The target was an antibiotic biosynthesis monooxygenase from Mucilaginibacter.

Target sequence: MSISVVASLECRRDAGNVLSAELRKLVIASQKEDGCINCQVYQSQDQPSHFFIEEEWADDAMLKKHRQTRHYKYFTHILPALLNHPADVKVHKRLN

Starting nanobody, numbered sequentially along the chain: QVQLQESGGGTVQPGGSLKLSCSAAPEIFSRIYVMGWFRQAPGQEREFVAGIVFSYGKTYYADSVKGRFTISRDNAMNAVYLQMNSVKAEDTAVYYCAAGLDNLMTPSEYFYDYWGQGTQVTVSS

Computed backbone of the complex, before any changes:
Amino acid sequence: MSISVVASLECRRDAGNVLSAELRKLVIASQKEDGCINCQVYQSQDQPSHFFIEEEWADDAMLKKHRQTRHYKYFTHILPALLNHPADVKVHKRLN
Amino acid sequence: QVQLQESGGGTVQPGGSLKLSCSAAPEIFSRIYVMGWFRQAPGQEREFVAGIVFSYGKTYYADSVKGRFTISRDNAMNAVYLQMNSVKAEDTAVYYCAAGLDNLMTPSEYFYDYWGQGTQVTVSS
């Protein structure tokens, strides 16, 4: 069963360009990982400080491996300095 | 082996105060990047209460507890605390401590690597 991860991020008003650049790096590295079925990031057109991440991983073990990578750990390390609020991250099983 | 241990739960009157503690085993404390408190009232889903990111000292609170609860850290004691002031009946719950091994601070339980067994807080007249 694949695992879907959906995250909503709201950065500080002046951090949008930095967060956008860091998300692009994260996506490129994540897409190279075994078990990454999908990884996409979006920036809201109406609210440029709002970002959305959509990921799909082959299973729980692959998502756990992703969380151990240097690119994931680096991204989560810098994230608190960029966000106004905790990241809203939801994890789902795909039913189909 | 117990990795996280909550203490300080009990009965408190509405408007009163209570301080919860969460001790981390020494062998994991140096690897913890975030700690948080969750709570679960009877018949409810477990919900995020407060969290702290160790590297930044940055704290976060659920809207329902802002201004009343304070999360703090004690490196010497390998512990975090939840100071609960101006408690209300709706604060009655089992309170759980959770710890994460990366800097992701989130209300989502899935991303916390260690959990305590819970401590009961009961707010009653």

Every structure below was modeled rather than measured, so each effect on binding is a prediction.

Applied to the starting nanobody, Y56F+L104R+Y110F was predicted to be highly detrimental to binding. Binder Y56 had hydrogen-bonded to the target's H77 backbone, Y110 to its D60, and L104 had rested on its T76. The mutant lost two hydroxyls and gained a charge, but could not be placed reliably on the target, leaving the cause unresolved.

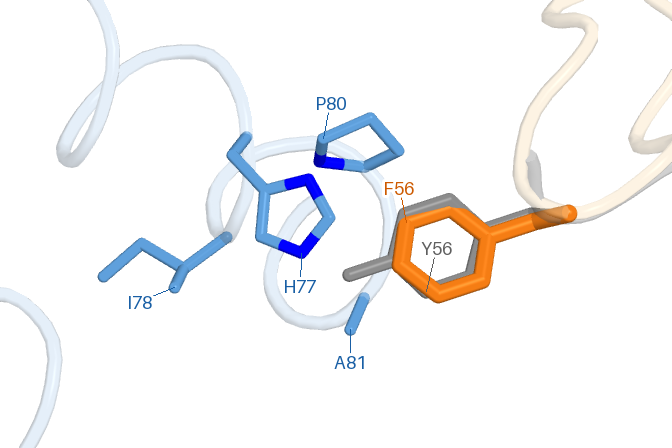
Y56F overlaid on the earlier pose near target H77, P80 and A81, with the old side chain gray, the new one orange and target residues blue. Only one of the repeated predictions is pictured each time, with dashes for its possible hydrogen bonds; the discussion ignores those that don't recur across predictions.

Introducing Y56Q+Y60N+S108A brought a steep decline in predicted binding. Two CDR2 rings gave way to polar amides: Q56 left target P80 and A81, and N60 lost its hold on H85 and P86. In CDR3, A108 traded a hydrogen bond to the target's V89 backbone for contact with V91. The pose shifted, perhaps because amides cover prolines poorly.

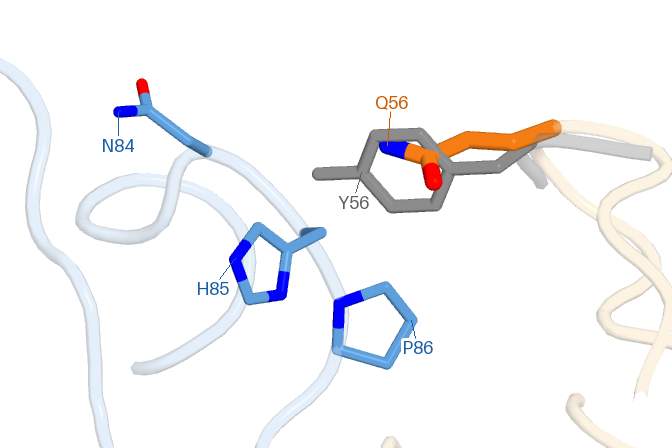
Y56Q near target N84, H85 and P86, with the old binder overlaid on the new pose.

The binder bearing Y60F+P107W was expected to hold the target better than the starting nanobody, and became the parent sequence. F60 kept target H85 and P86 and added P80. Where P107 had only grazed the surface, W107 lay against target H85, P86 and D88 and formed a backbone hydrogen bond with A87. Broader nonpolar coverage probably helped, though neither substitution was tested alone.

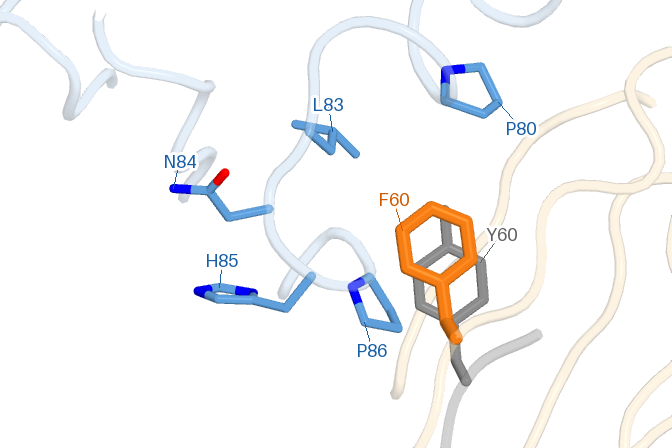
Y60F beside target P80, H85 and P86.

M105I+T106Y+S108G was predicted to be roughly neutral and was not retained. I105 preserved methionine's contacts with target P86 and A87. Y106 exchanged a hydrogen bond to the target's A87 backbone for one to Y72 and leaned on V89, which G108 released. Gains and losses may have canceled.

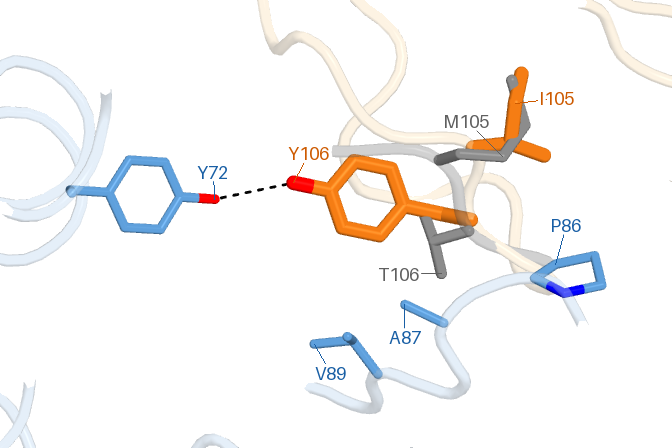
T106Y and M105I among target Y72, P86, A87 and V89.

With K58Y+L104K+T106W came a sharp fall in computed binding. Binder K58 had donated hydrogen bonds to the target backbone at P80 and L83, T106 had bonded to A87, and L104 had been only loosely engaged. Bulky rings may have disrupted those polar contacts, but no dependable pose emerged to show it.

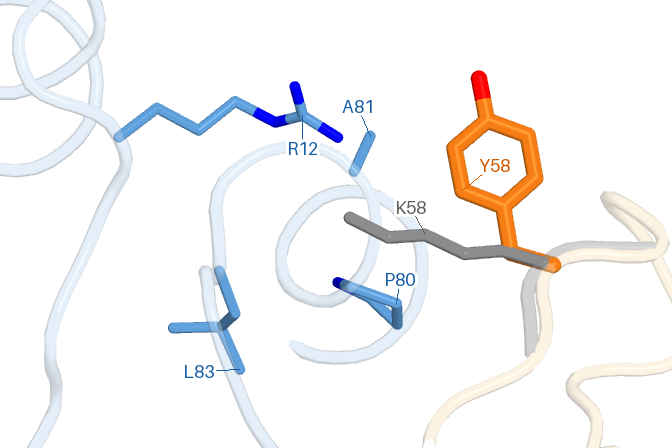
K58Y overlaid on the earlier pose near target R12, P80 and L83.

The N103G+W107R+S108A mutant bound better than the parent sequence in the model, and replaced it. All three CDR3 positions gave up contacts: G103 lost a hydrogen bond to target H77, R107 kept only P86, and A108 lost the bond to V89. However, binder M105 gained packing against target P80 and L83. Smaller residues may have let the loop settle differently.

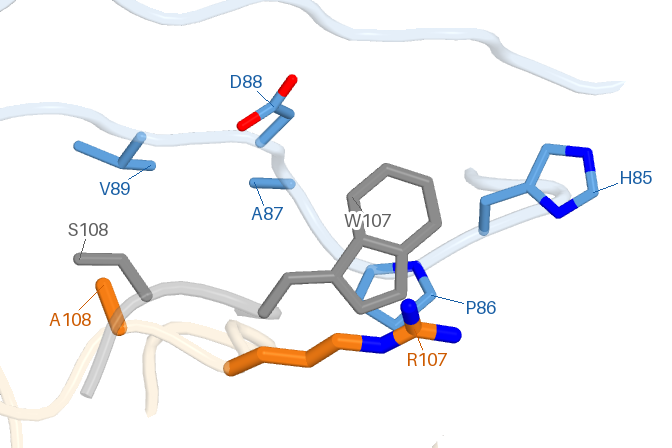
W107R and S108A along target H85 to V89.

S55H+K58F+L104N was predicted to be very harmful. Binder positions 55 and 104 lost their contacts with target H77 and T76, respectively. F58, unable to donate lysine's hydrogen bonds, lay against target A15, A81 and L82 in a different pose. Losing these anchors together plausibly dislodged the nanobody.

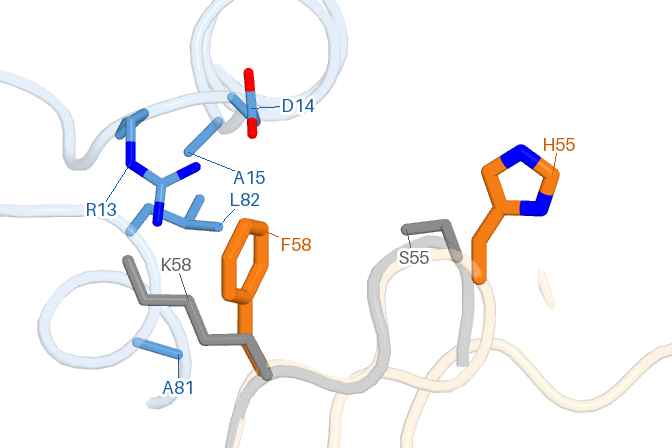
K58F and S55H with target A15, A81 and L82, the old binder overlaid on the new pose.

Introducing Y56W alone produced no real shift in predicted binding, and the parent sequence stayed. The larger ring moved from target P80 and A81 to the stretch from L83 to P86, while binder K58 lost its bond to P80. The new packing in this shifted pose apparently compensated.

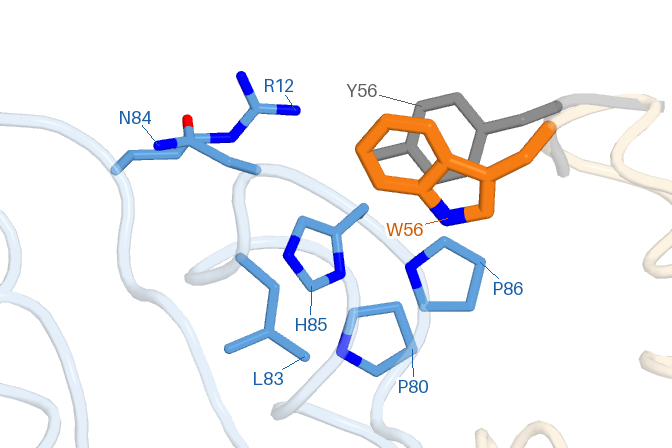
Y56W beside target P80 and L83 to P86, with the old binder overlaid on the new pose.

The binder carrying Y56L+D113E was expected to bind far worse than the parent sequence. L56 still covered target P80 and A81, and E113 still formed a salt bridge with R67, so the substituted residues' contacts did not explain the drop. Elsewhere, binder M105 lost target P80 and L83.

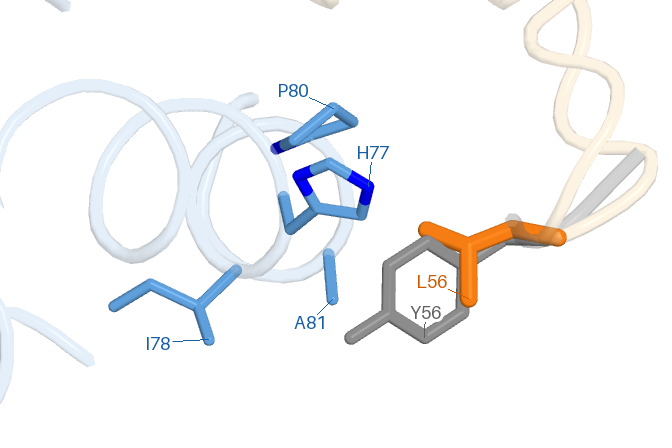
Y56L near target H77, P80 and A81.

Y56W+R107Y+Y110F was predicted to be strongly detrimental. W56 stayed on target P80 and A81 and bonded to the H77 backbone, while Y107 touched P86 as arginine had. F110 kept target L63 and V91 but lacked the hydroxyl that had bonded to D60. That loss was a possible cause, although it was not isolated.

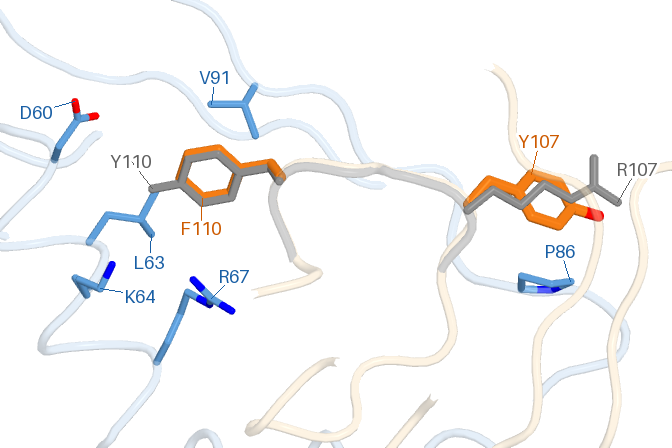
Y110F and R107Y with target D60, L63, P86 and V91.

Introducing K58V+Y110V left computed binding about level, and the mutant was set aside. V58 traded lysine's hydrogen bonds for packing on target P86. V110 lost the bond to target D60 but touched L63 and K64 and bonded through its backbone to R67. Both original polar side chains therefore seemed dispensable when the pose shifted to offer alternatives.

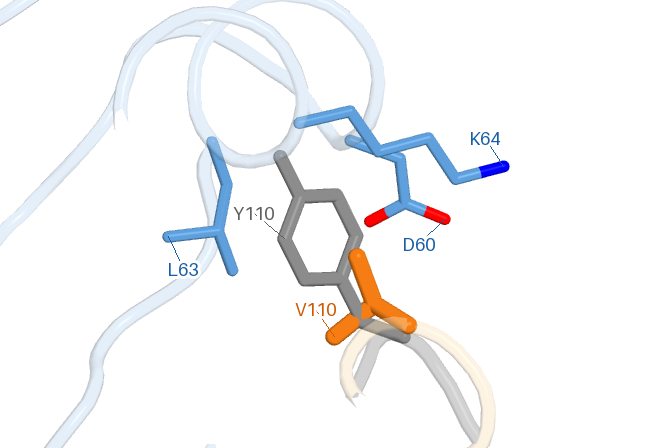
Y110V near target D60, L63 and K64, with the old binder overlaid on the new pose.

The M105I+F111W mutant held the target less well than the parent sequence in the prediction. W111 kept phenylalanine's packing on target R67, V89 and V91, reached V5 and L63, and bonded to the V89 backbone. The shorter, branched I105 surrendered target P80 and L83. That loss, or crowding by tryptophan, may have outweighed the added contacts.

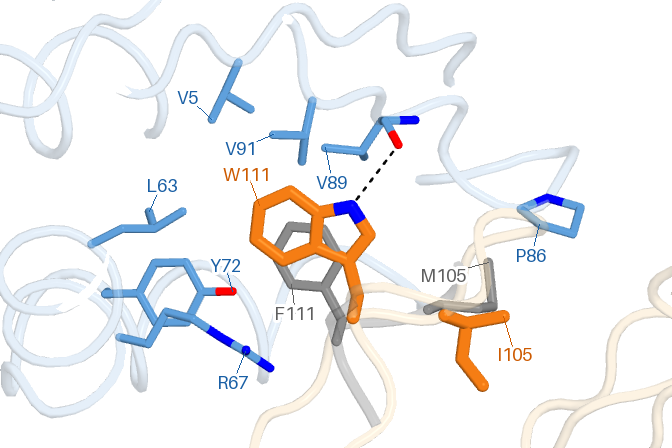
F111W and M105I with target V5, L63, R67, P86, V89 and V91.

Applied alone, T106Y was predicted to be severely detrimental. Tyrosine again replaced the hydrogen bond to target A87 with contacts to Y72 and V89, and binder M105 came off target P80 and L83. Since this substitution had been tolerated alongside M105I+S108G in an earlier parent sequence, its cost probably depended on the surrounding loop.

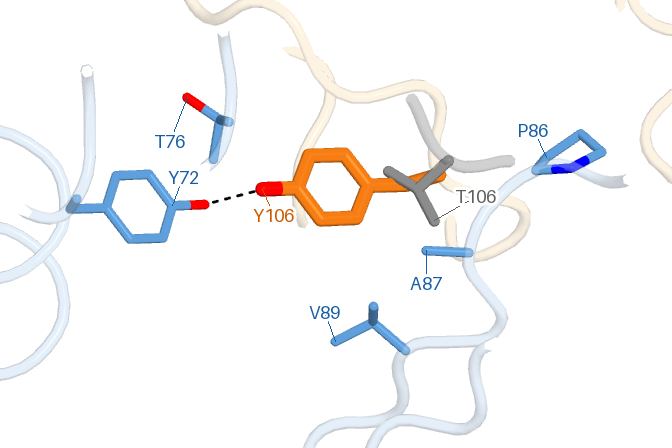
T106Y among target Y72, A87 and V89.

Introducing A108W+D113W led to a large decline in modeled binding. Binder A108 had just brushed target V89, and D113 had paired with R67. Added bulk and the missing negative charge were both plausible causes, but the pose was too uncertain to separate them.

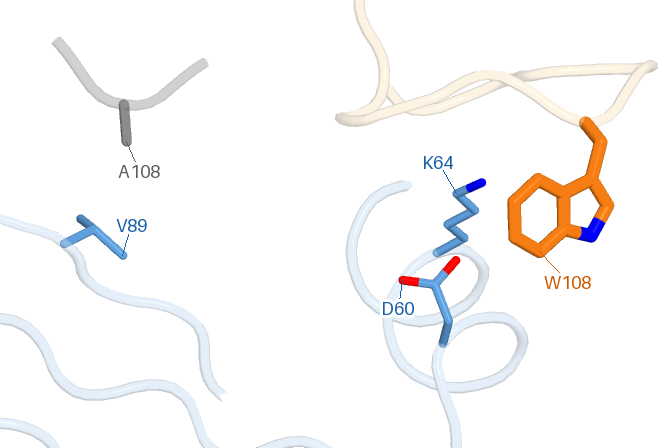
A108W overlaid on the earlier pose near target D60, K64 and V89.

The binder bearing M105F was expected to bind better than the parent sequence, and took its place. F105 kept methionine's packing on target P80, L83 and P86 and its backbone bond with A87, and added H85. Binder G103 also gained a backbone bond to target Y72. A flat, rigid ring probably filled this proline-flanked patch better than a flexible chain.

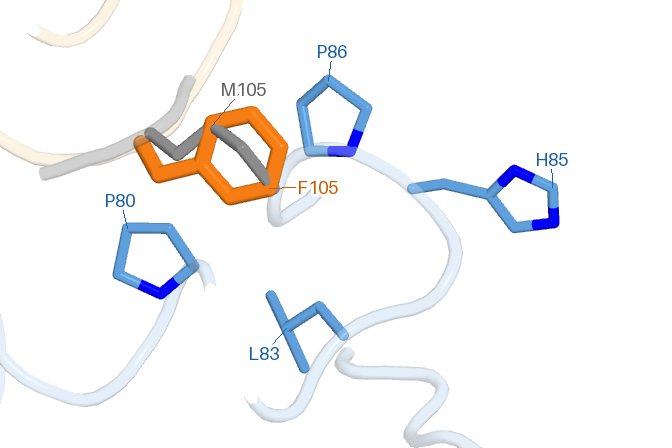
M105F among target P80, L83, H85 and P86.

D113Q was predicted to be highly unfavorable. The neutral amide lost the salt bridge and scarcely reached target R67. Binder D102 took up a salt bridge with that arginine, while Y33 lost target T76. The replacement pairing evidently fell short, suggesting that the charge at 113 mattered.

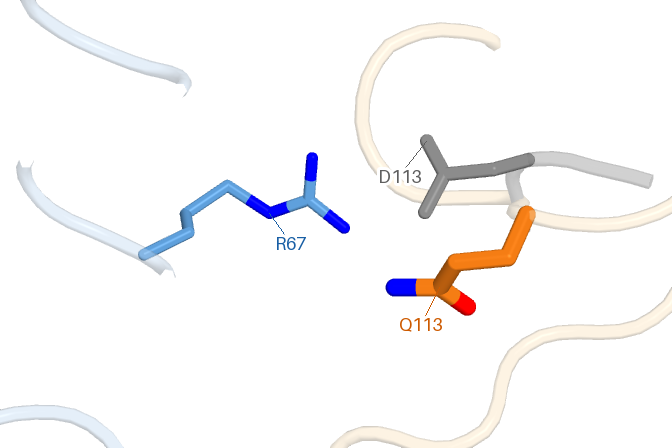
D113Q beside target R67.

With Y33D+T106P+F111W, computed binding dropped steeply. In CDR1, D33 lost tyrosine's packing and hydrogen bond at target T76. P106 touched target P86 but could not donate a bond to A87, while W111 again extended to V5 and L63. The pose shifted and binder K58 lost its bonds to the target backbone, so several anchors may have failed together.

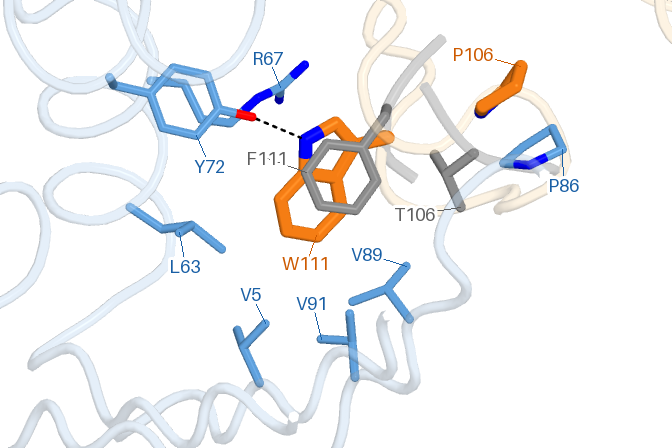
F111W and T106P with target V5, L63, R67, Y72 and P86.

The best design carried Y60F+N103G+M105F+P107R+S108A. It had a confidently modeled interface and was predicted to bind far better than the starting nanobody.

Final sequence: QVQLQESGGGTVQPGGSLKLSCSAAPEIFSRIYVMGWFRQAPGQEREFVAGIVFSYGKTFYADSVKGRFTISRDNAMNAVYLQMNSVKAEDTAVYYCAAGLDGLFTRAEYFYDYWGQGTQVTVSS

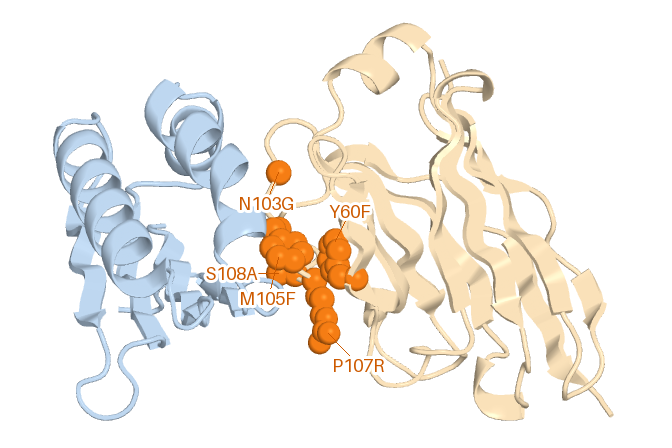
The final complex, with the target pale blue, the binder pale orange and side chains differing from the start as orange spheres.

The predictions favored aromatic coverage of the target's P80 to P86 surface, best supported for phenylalanine at binder 105, with Y56 and F60 alongside. They also favored aspartate at binder 113 opposite target R67, and rings at 110 and 111 over target L63, V89 and V91. Binder Y33, K58 and T106 supplied hydrogen bonds to the target backbone, and small residues at 103 and 108 were favored as part of a combined change.

The changes to avoid, by these predictions, were removing the charge at binder 113 and enlarging T106 on its own. Polar replacements at 104, amides at 56 and 60, rings at 58 and tryptophan at 111 appeared only in unfavorable combinations, so their individual costs remained uncertain.